# A nanobody against the helical face of Cas2

The target is Cas2, a bacterial CRISPR-associated protein, and the site is a largely helical surface rich in polar and charged side chains. A binder must displace water from these groups and compensate with hydrogen bonds, salt bridges and close nonpolar contact. All the structures and outcomes here come from computational prediction and scoring of the interface, not from measurement.

Target sequence: MANCYIINYDLRKSRDYDSLYAAIRSYGTYAKILESCWAVVSERSATEIRNHLQTVMDEDDGIFVVKSGGAAAWNNVICKNSWLKDNI

Starting nanobody: QVQLVESGGGSVQPGGSLRLSCVVSGYTFSIQTSGWFRQVPGKGLEWVSGIFASDGAAYYADSVKGRFTISQDNAKNTVYLQMNSLKPEDTAMYYCAALFQYDEYSRGKTYWGKGTQVTVSS

Computed backbone of the complex, before any changes:
């Protein structure tokens, strides 16, 4: 069963974000919501997603992965509204 | 004491294939996830592929999808990267990485190999 997960991070050192973005995109169904906030749809658990993304992050970076509860509101997001309506 | 040792790098013509191996030793807890990264001199580290140890599910960067295959042999503590249809832009130092020491409420620890060179040129 696939779930929608919200992924939020704090990158505490100046660095190239391309590997983090590539890792997030590898889930196939994804959206960038805000500059440090993405959503993915996946059959992986939150723990598995965090573990994967930690390999592309520094030890002192923050990451928070939470399953969407279905209730959400947004404004002026980067991704399309339709993506969020369909998947969150 | 955790050691990751890559092998299988070398030189190959465009369109060729190589298989990288990463042997992992010196650990007392399970690998949670492992993967391959690459670096071209003067550029940042690029994530290539990852694999979940529990069920072998594999994930790929768009630049290699369809050409590279990550796999694992848990009996040999080895992770592989089969690289087909190689292009000059795949030339890089390739590193394996594995995430260990997993607590659900705290960070894991990622260990890195020293790398193996892949060169794709005519």

Residues are numbered sequentially along each chain, without an antibody numbering scheme.

In the starting model, the binder's framework residue W47 lies against the target's S19, A22, A23, S26, H52 and V56. The binder's CDR2 loop covers the target's Y27, R44 and E48, while CDR3 follows the target helix carrying R50, N51 and T55.

## CDR2 and CDR3 at the target's helices

The first mutant combines D55E and A57P in CDR2 with Y102K and D103F in CDR3, and scores far below the starting design. The binder's D55 had formed a salt bridge with the target's R44, while the other three residues made little or no contact. Glutamate keeps the charge but lengthens the side chain, and proline restricts the backbone, so either might disturb CDR2. The mutant cannot be placed reliably on the target, and the cause stays open.

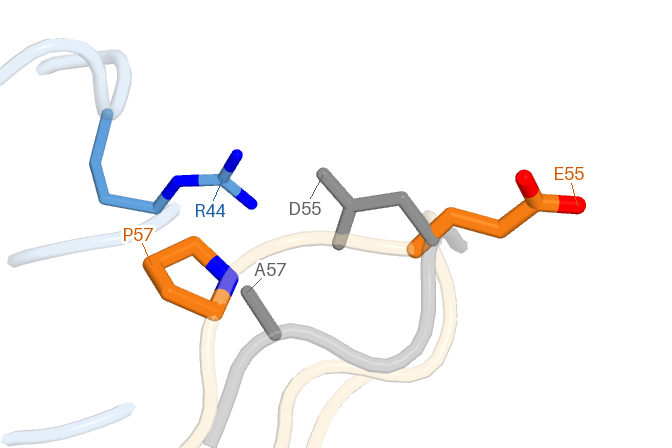
D55E and A57P near the target's R44, overlaid on the earlier pose, with old side chains gray, new ones orange and target residues blue. In every panel, a dashed line is a polar contact in that particular model; the description keeps to bonds found in a majority of the models.

With L99Q and T110I, both in CDR3, the next mutant scores far above the starting design. Like the leucine, Q99 rests against the target's N51 and T55, but its amide adds a hydrogen bond to the N51 backbone. I110 settles against the target's T55, which the threonine only grazed. Polar and nonpolar groups each seem to find a better partner, although the binder's T33 loses contact with the target's N51. Neither substitution can be credited alone, and both carry forward in the best design so far.

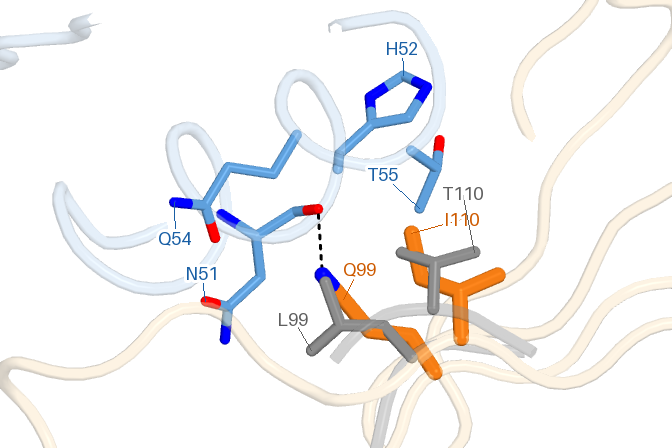
L99Q and T110I beside the target's N51, H52, Q54 and T55.

Pairing Y59R in CDR2 with Q101E in CDR3 gives a score far below the best design so far. The binder's Y59 lay against the target's S26, Y27 and R44. Arginine keeps the contacts with S26 and Y27 and reaches the target's H52, but brings a positive charge close to R44. Repulsion is a plausible cost, though Q101E may contribute despite making no steady contact.

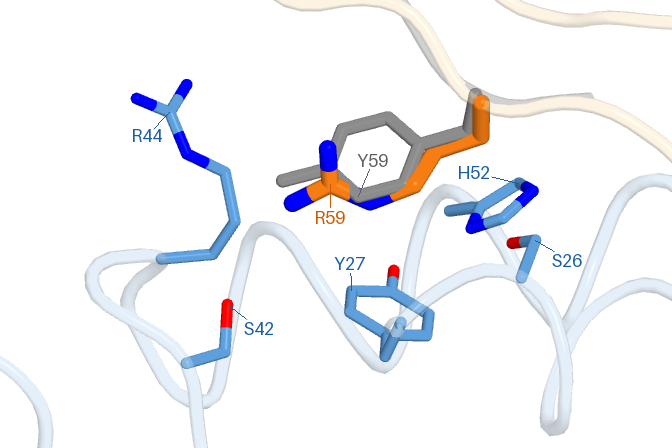
Y59R among the target's S26, Y27, S42, R44 and H52.

A mutant carrying F52Y and Y59F in CDR2, plus Q99F and Y105F in CDR3, falls far below the best design so far. Its position on the target is uncertain. The binder's F52 had fitted against the target's R44, E48 and H52, where an added hydroxyl would need room and a partner. Phenylalanine at binder position 99 also cannot supply glutamine's hydrogen bond. Either could matter, as could the hydroxyls removed from the two tyrosines.

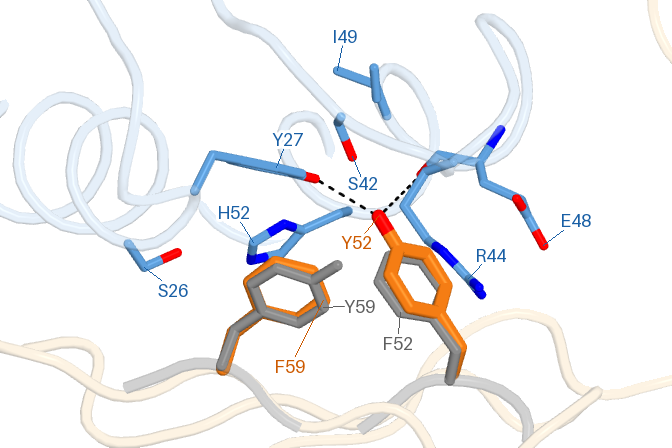
F52Y and Y59F with the target's S26, Y27, S42, R44, E48, I49 and H52.

F52G in CDR2 together with G108L in CDR3 also scores far below the best design so far. Glycine removes the ring that covered the target's R44, E48 and H52, while leucine adds bulk where the binder only brushed the target's Q54. No dependable binding arrangement emerges, so a cavity at one site and crowding at the other remain guesses.

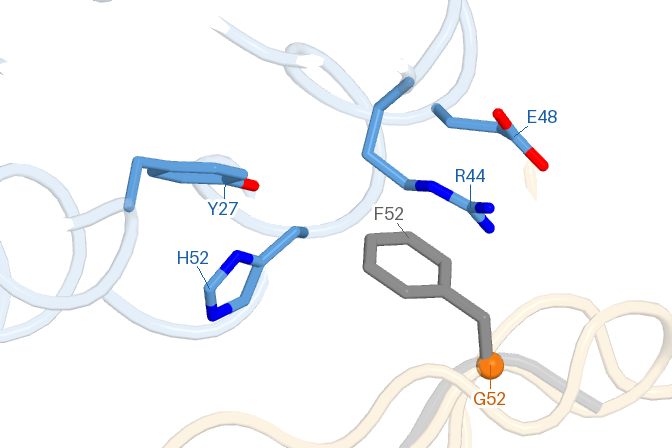
F52G near the target's Y27, R44, E48 and H52, overlaid on the earlier pose.

G108R on its own lands far below the best design so far. Yet the arginine lies against the target's Q54 and hydrogen-bonds to the backbone of the target's Q54 and M57. These added contacts do not explain the drop.

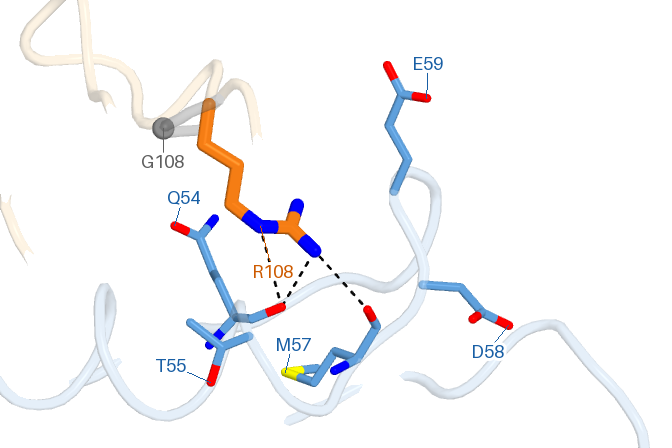
G108R beside the target's Q54, T55, M57, D58 and E59.

## CDR1 and its neighboring loops

The CDR1 substitution T33Y scores above the best design so far. Threonine hardly reached the target's T55, whereas tyrosine lies against both T55 and H52 and hydrogen-bonds to the histidine. A ring tipped with a hydroxyl appears to suit this partly polar patch, even though the binder's Q99 gives up its contact with T55. Y33 carries forward.

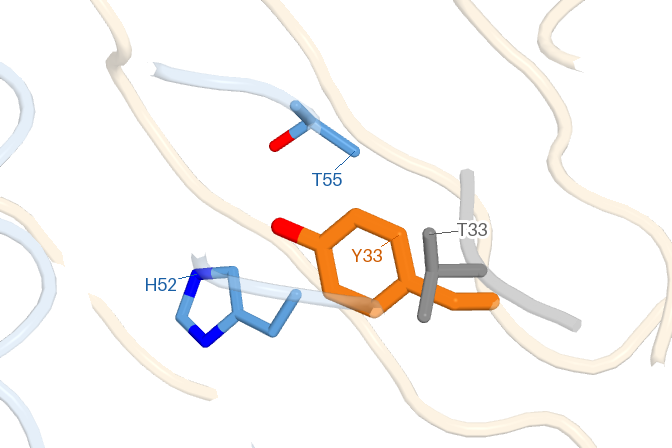
T33Y with the target's H52 and T55.

Next come Q32Y in CDR1, S54T and D55E in CDR2, and Y102R in CDR3, which together score far below the best design so far. Of the replaced residues, only D55 had a substantial contact, its salt bridge to the target's R44. The prediction cannot settle where this mutant sits. D55E recurs from the first mutant, but binder position 102 also turns positive in both, so neither change is singled out.

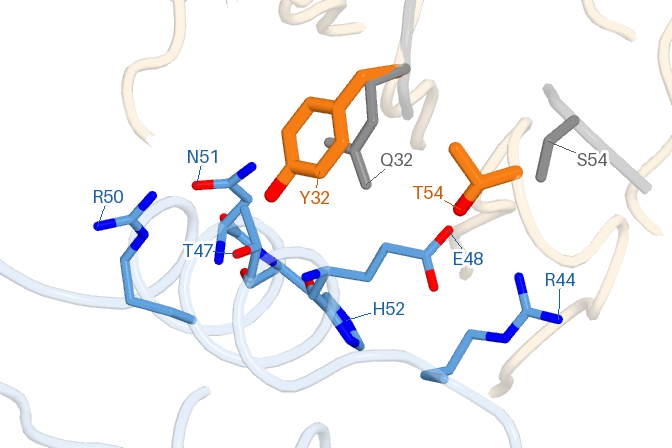
Q32Y and S54T near the target's R44, T47, E48, R50, N51 and H52, overlaid on the earlier pose.

Combining Y33P and F52Y with D103Q and R107W in CDR3 puts the mutant far below the best design so far. Proline touches the target's N51 and H52 but cannot make tyrosine's hydrogen bond. The binder's Y52 gains hydrogen bonds to the target's Y27 and E48 backbone, yet loses contact with H52. W107 spreads over the target's Q54, D58 and E59, giving up arginine's bond to the Q54 backbone, while the backbone of Q103 bonds to the target's R50. The binder's Q99 also loses its bond to the target's N51. The new contacts apparently fail to offset these losses.

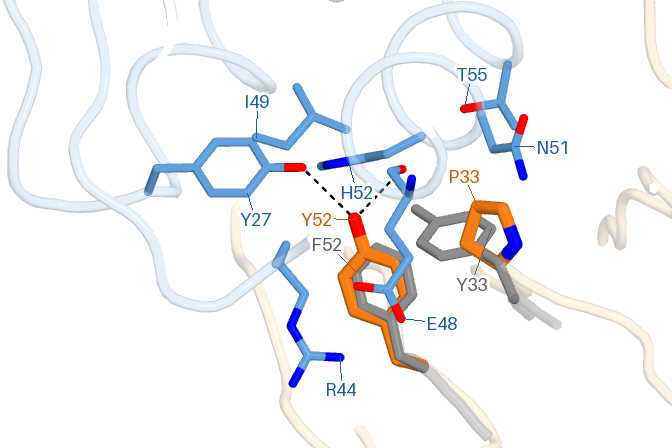
F52Y and Y33P with the target's Y27, R44, E48, I49, N51, H52 and T55.

The mutant with Y33A, F52W, Y59I and the CDR3 substitution S106Q scores far below the best design so far. Alanine makes no lasting contact, and tryptophan keeps the target's R44 and E48 but loses H52. Isoleucine reaches H52 while leaving the target's S26, Y27 and R44. The backbone of the binder's Q106 gains a bond to the target's R50, probably too little to make up for disturbing three aromatic positions.

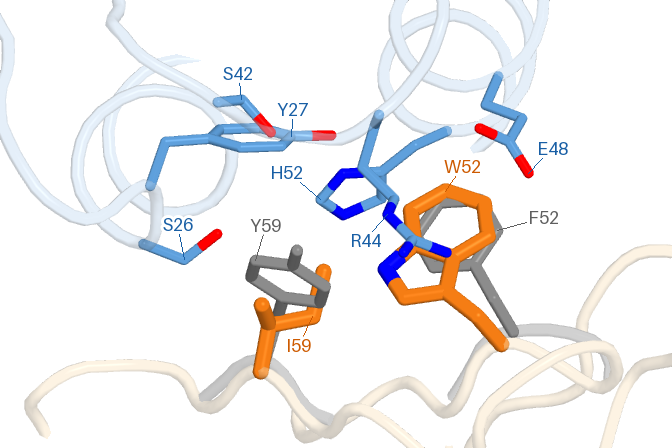
F52W and Y59I among the target's S26, Y27, S42, R44, E48 and H52.

## CDR3 along the target's R50 to E59

Q101N, which shortens a CDR3 side chain, scores about level with the best design so far and is not kept. Neither amide contacts the target steadily. The binder's neighboring Y102 now meets the target's T47 and hydrogen-bonds to N51, without a clear benefit.

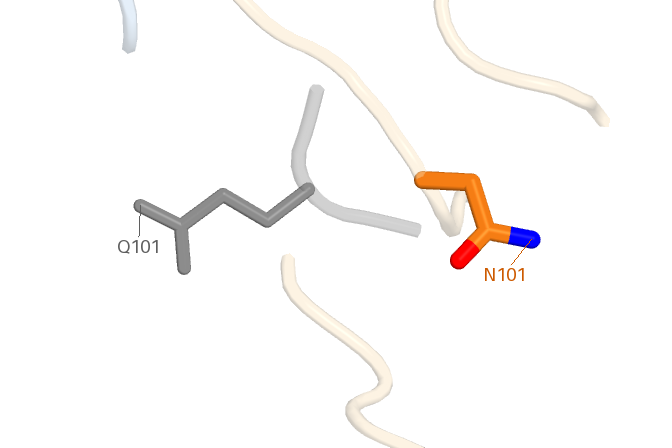
Q101N, with no target residue close enough to be drawn.

When S34T in CDR1 joins Q101N, E104R and G108R in CDR3, the mutant scores above the best design so far. The backbone of N101 now bonds to the target's N51. R108 again bonds to the backbone of the target's Q54 and M57, and also lies against the acidic E59. R104 retains glutamate's backbone bond to the target's R50, and T34 makes no steady contact. Elsewhere, the binder's Q99 gains a hydrogen bond to the target's Q54, and the binder's Q32 meets the target's E48.

All four substitutions carry forward. Since G108R alone scores far lower and Q101N alone changes little, their value seems to depend on their neighbors, perhaps through the shape of the loop.

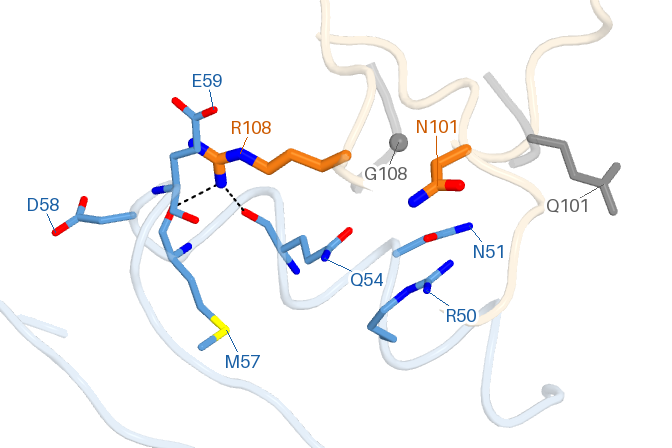
G108R and Q101N with the target's R50, N51, Q54, M57, D58 and E59.

## Around the target's R44, H52 and T55

Y33K in CDR1 drops the score far below the best design so far, and the modelled placement becomes unreliable. Tyrosine had covered the target's H52 and T55 and hydrogen-bonded to H52. Lysine can donate hydrogen bonds too, but it lacks the flat ring and brings a charge that is costly to bury. This lone substitution supports the importance of tyrosine here.

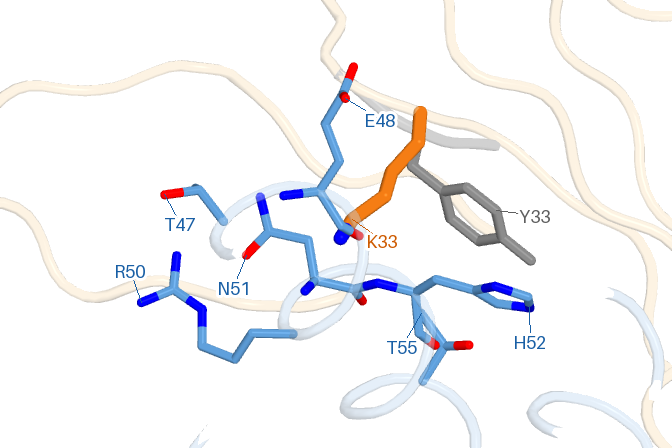
Y33K near the target's T47, E48, R50, N51, H52 and T55, overlaid on the earlier pose.

A mutant with D55Q and A57T in CDR2 and Y102L and S106A in CDR3 comes in far below the best design so far. Neutral glutamine cannot reproduce aspartate's salt bridge with the target's R44, and the other replaced residues had only glancing contacts. The lost charge is a reasonable suspect, but the mutant has no trustworthy docked structure to check.

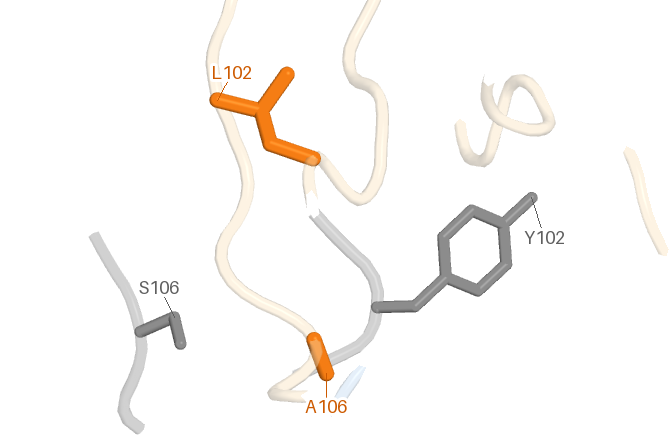
Y102L and S106A overlaid on the earlier pose, with no target residue close enough to be drawn.

I110K in CDR3 scores below the best design so far. Isoleucine rested against the target's Q54 and T55, whereas lysine keeps only T55 and bonds to its backbone. Meanwhile, the binder's Q99 loses its bonds to the target's N51 and Q54, and the binder's L45 loses its backbone bond to the target's S19. A compact nonpolar side chain may help seat the wider interface.

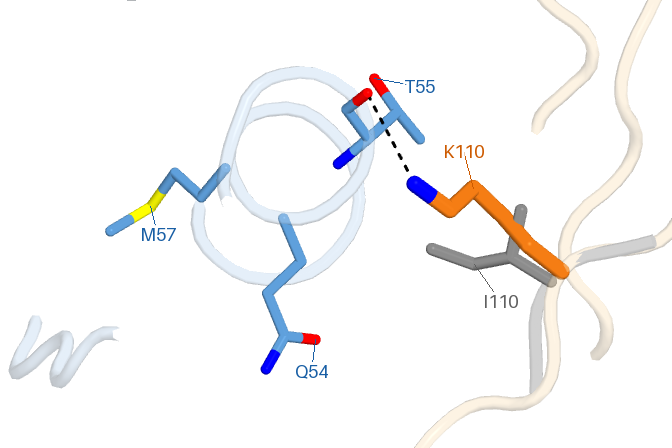
I110K beside the target's Q54, T55 and M57.

With Y59F in CDR2, the score roughly matches the best design so far, and tyrosine stays. Phenylalanine preserves the contacts with the target's S26, Y27 and R44 and adds H52. The hydroxyl thus seems dispensable, suggesting that the earlier mutant containing Y59F suffered from its other substitutions.

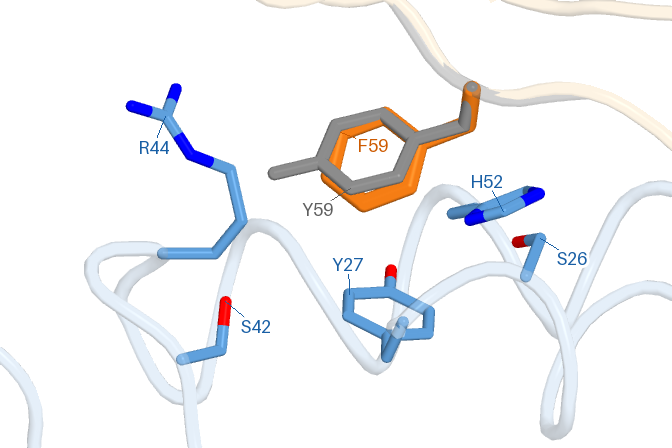
Y59F among the target's S26, Y27, S42, R44 and H52.

## The whole interface

The best design overall carries T33Y, S34T, L99Q, Q101N, E104R, G108R and T110I. It scores far above the starting design, and its interface is predicted with confidence.

Final nanobody: QVQLVESGGGSVQPGGSLRLSCVVSGYTFSIQYTGWFRQVPGKGLEWVSGIFASDGAAYYADSVKGRFTISQDNAKNTVYLQMNSLKPEDTAMYYCAAQFNYDRYSRRKIYWGKGTQVTVSS

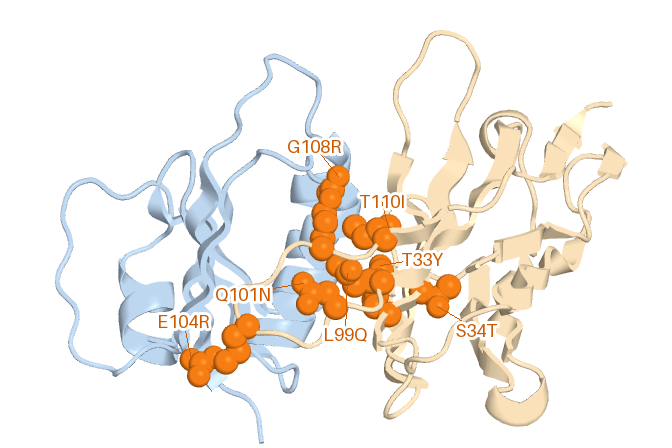
The final complex, with the target pale blue, the binder pale orange and side chains that differ from the start shown as orange spheres.

The predictions favor aromatic cover around the target's H52, with tyrosine at binder position 33, phenylalanine at 52, and either at 59. They also favor keeping the binder's D55 opposite the target's R44, although substitutions at binder positions 52 and 55 only ever appear alongside others. In the framework, the binder's F37, L45 and W47 hold their contacts and D62 pairs with the target's R25, but none is varied.

In CDR3, the favored design has an amide at 99 to bond with the target's N51 and Q54, and a branched nonpolar side chain at 110 against the target's T55. Arginines at binder positions 107 and 108 face the target's E59, with R108 favored only together with its accompanying substitutions. The predictions argue against lysine at binder positions 33 and 110 and, less firmly, against a positive charge beside the target's R44 or trading established contacts for new ones at the edge of the site.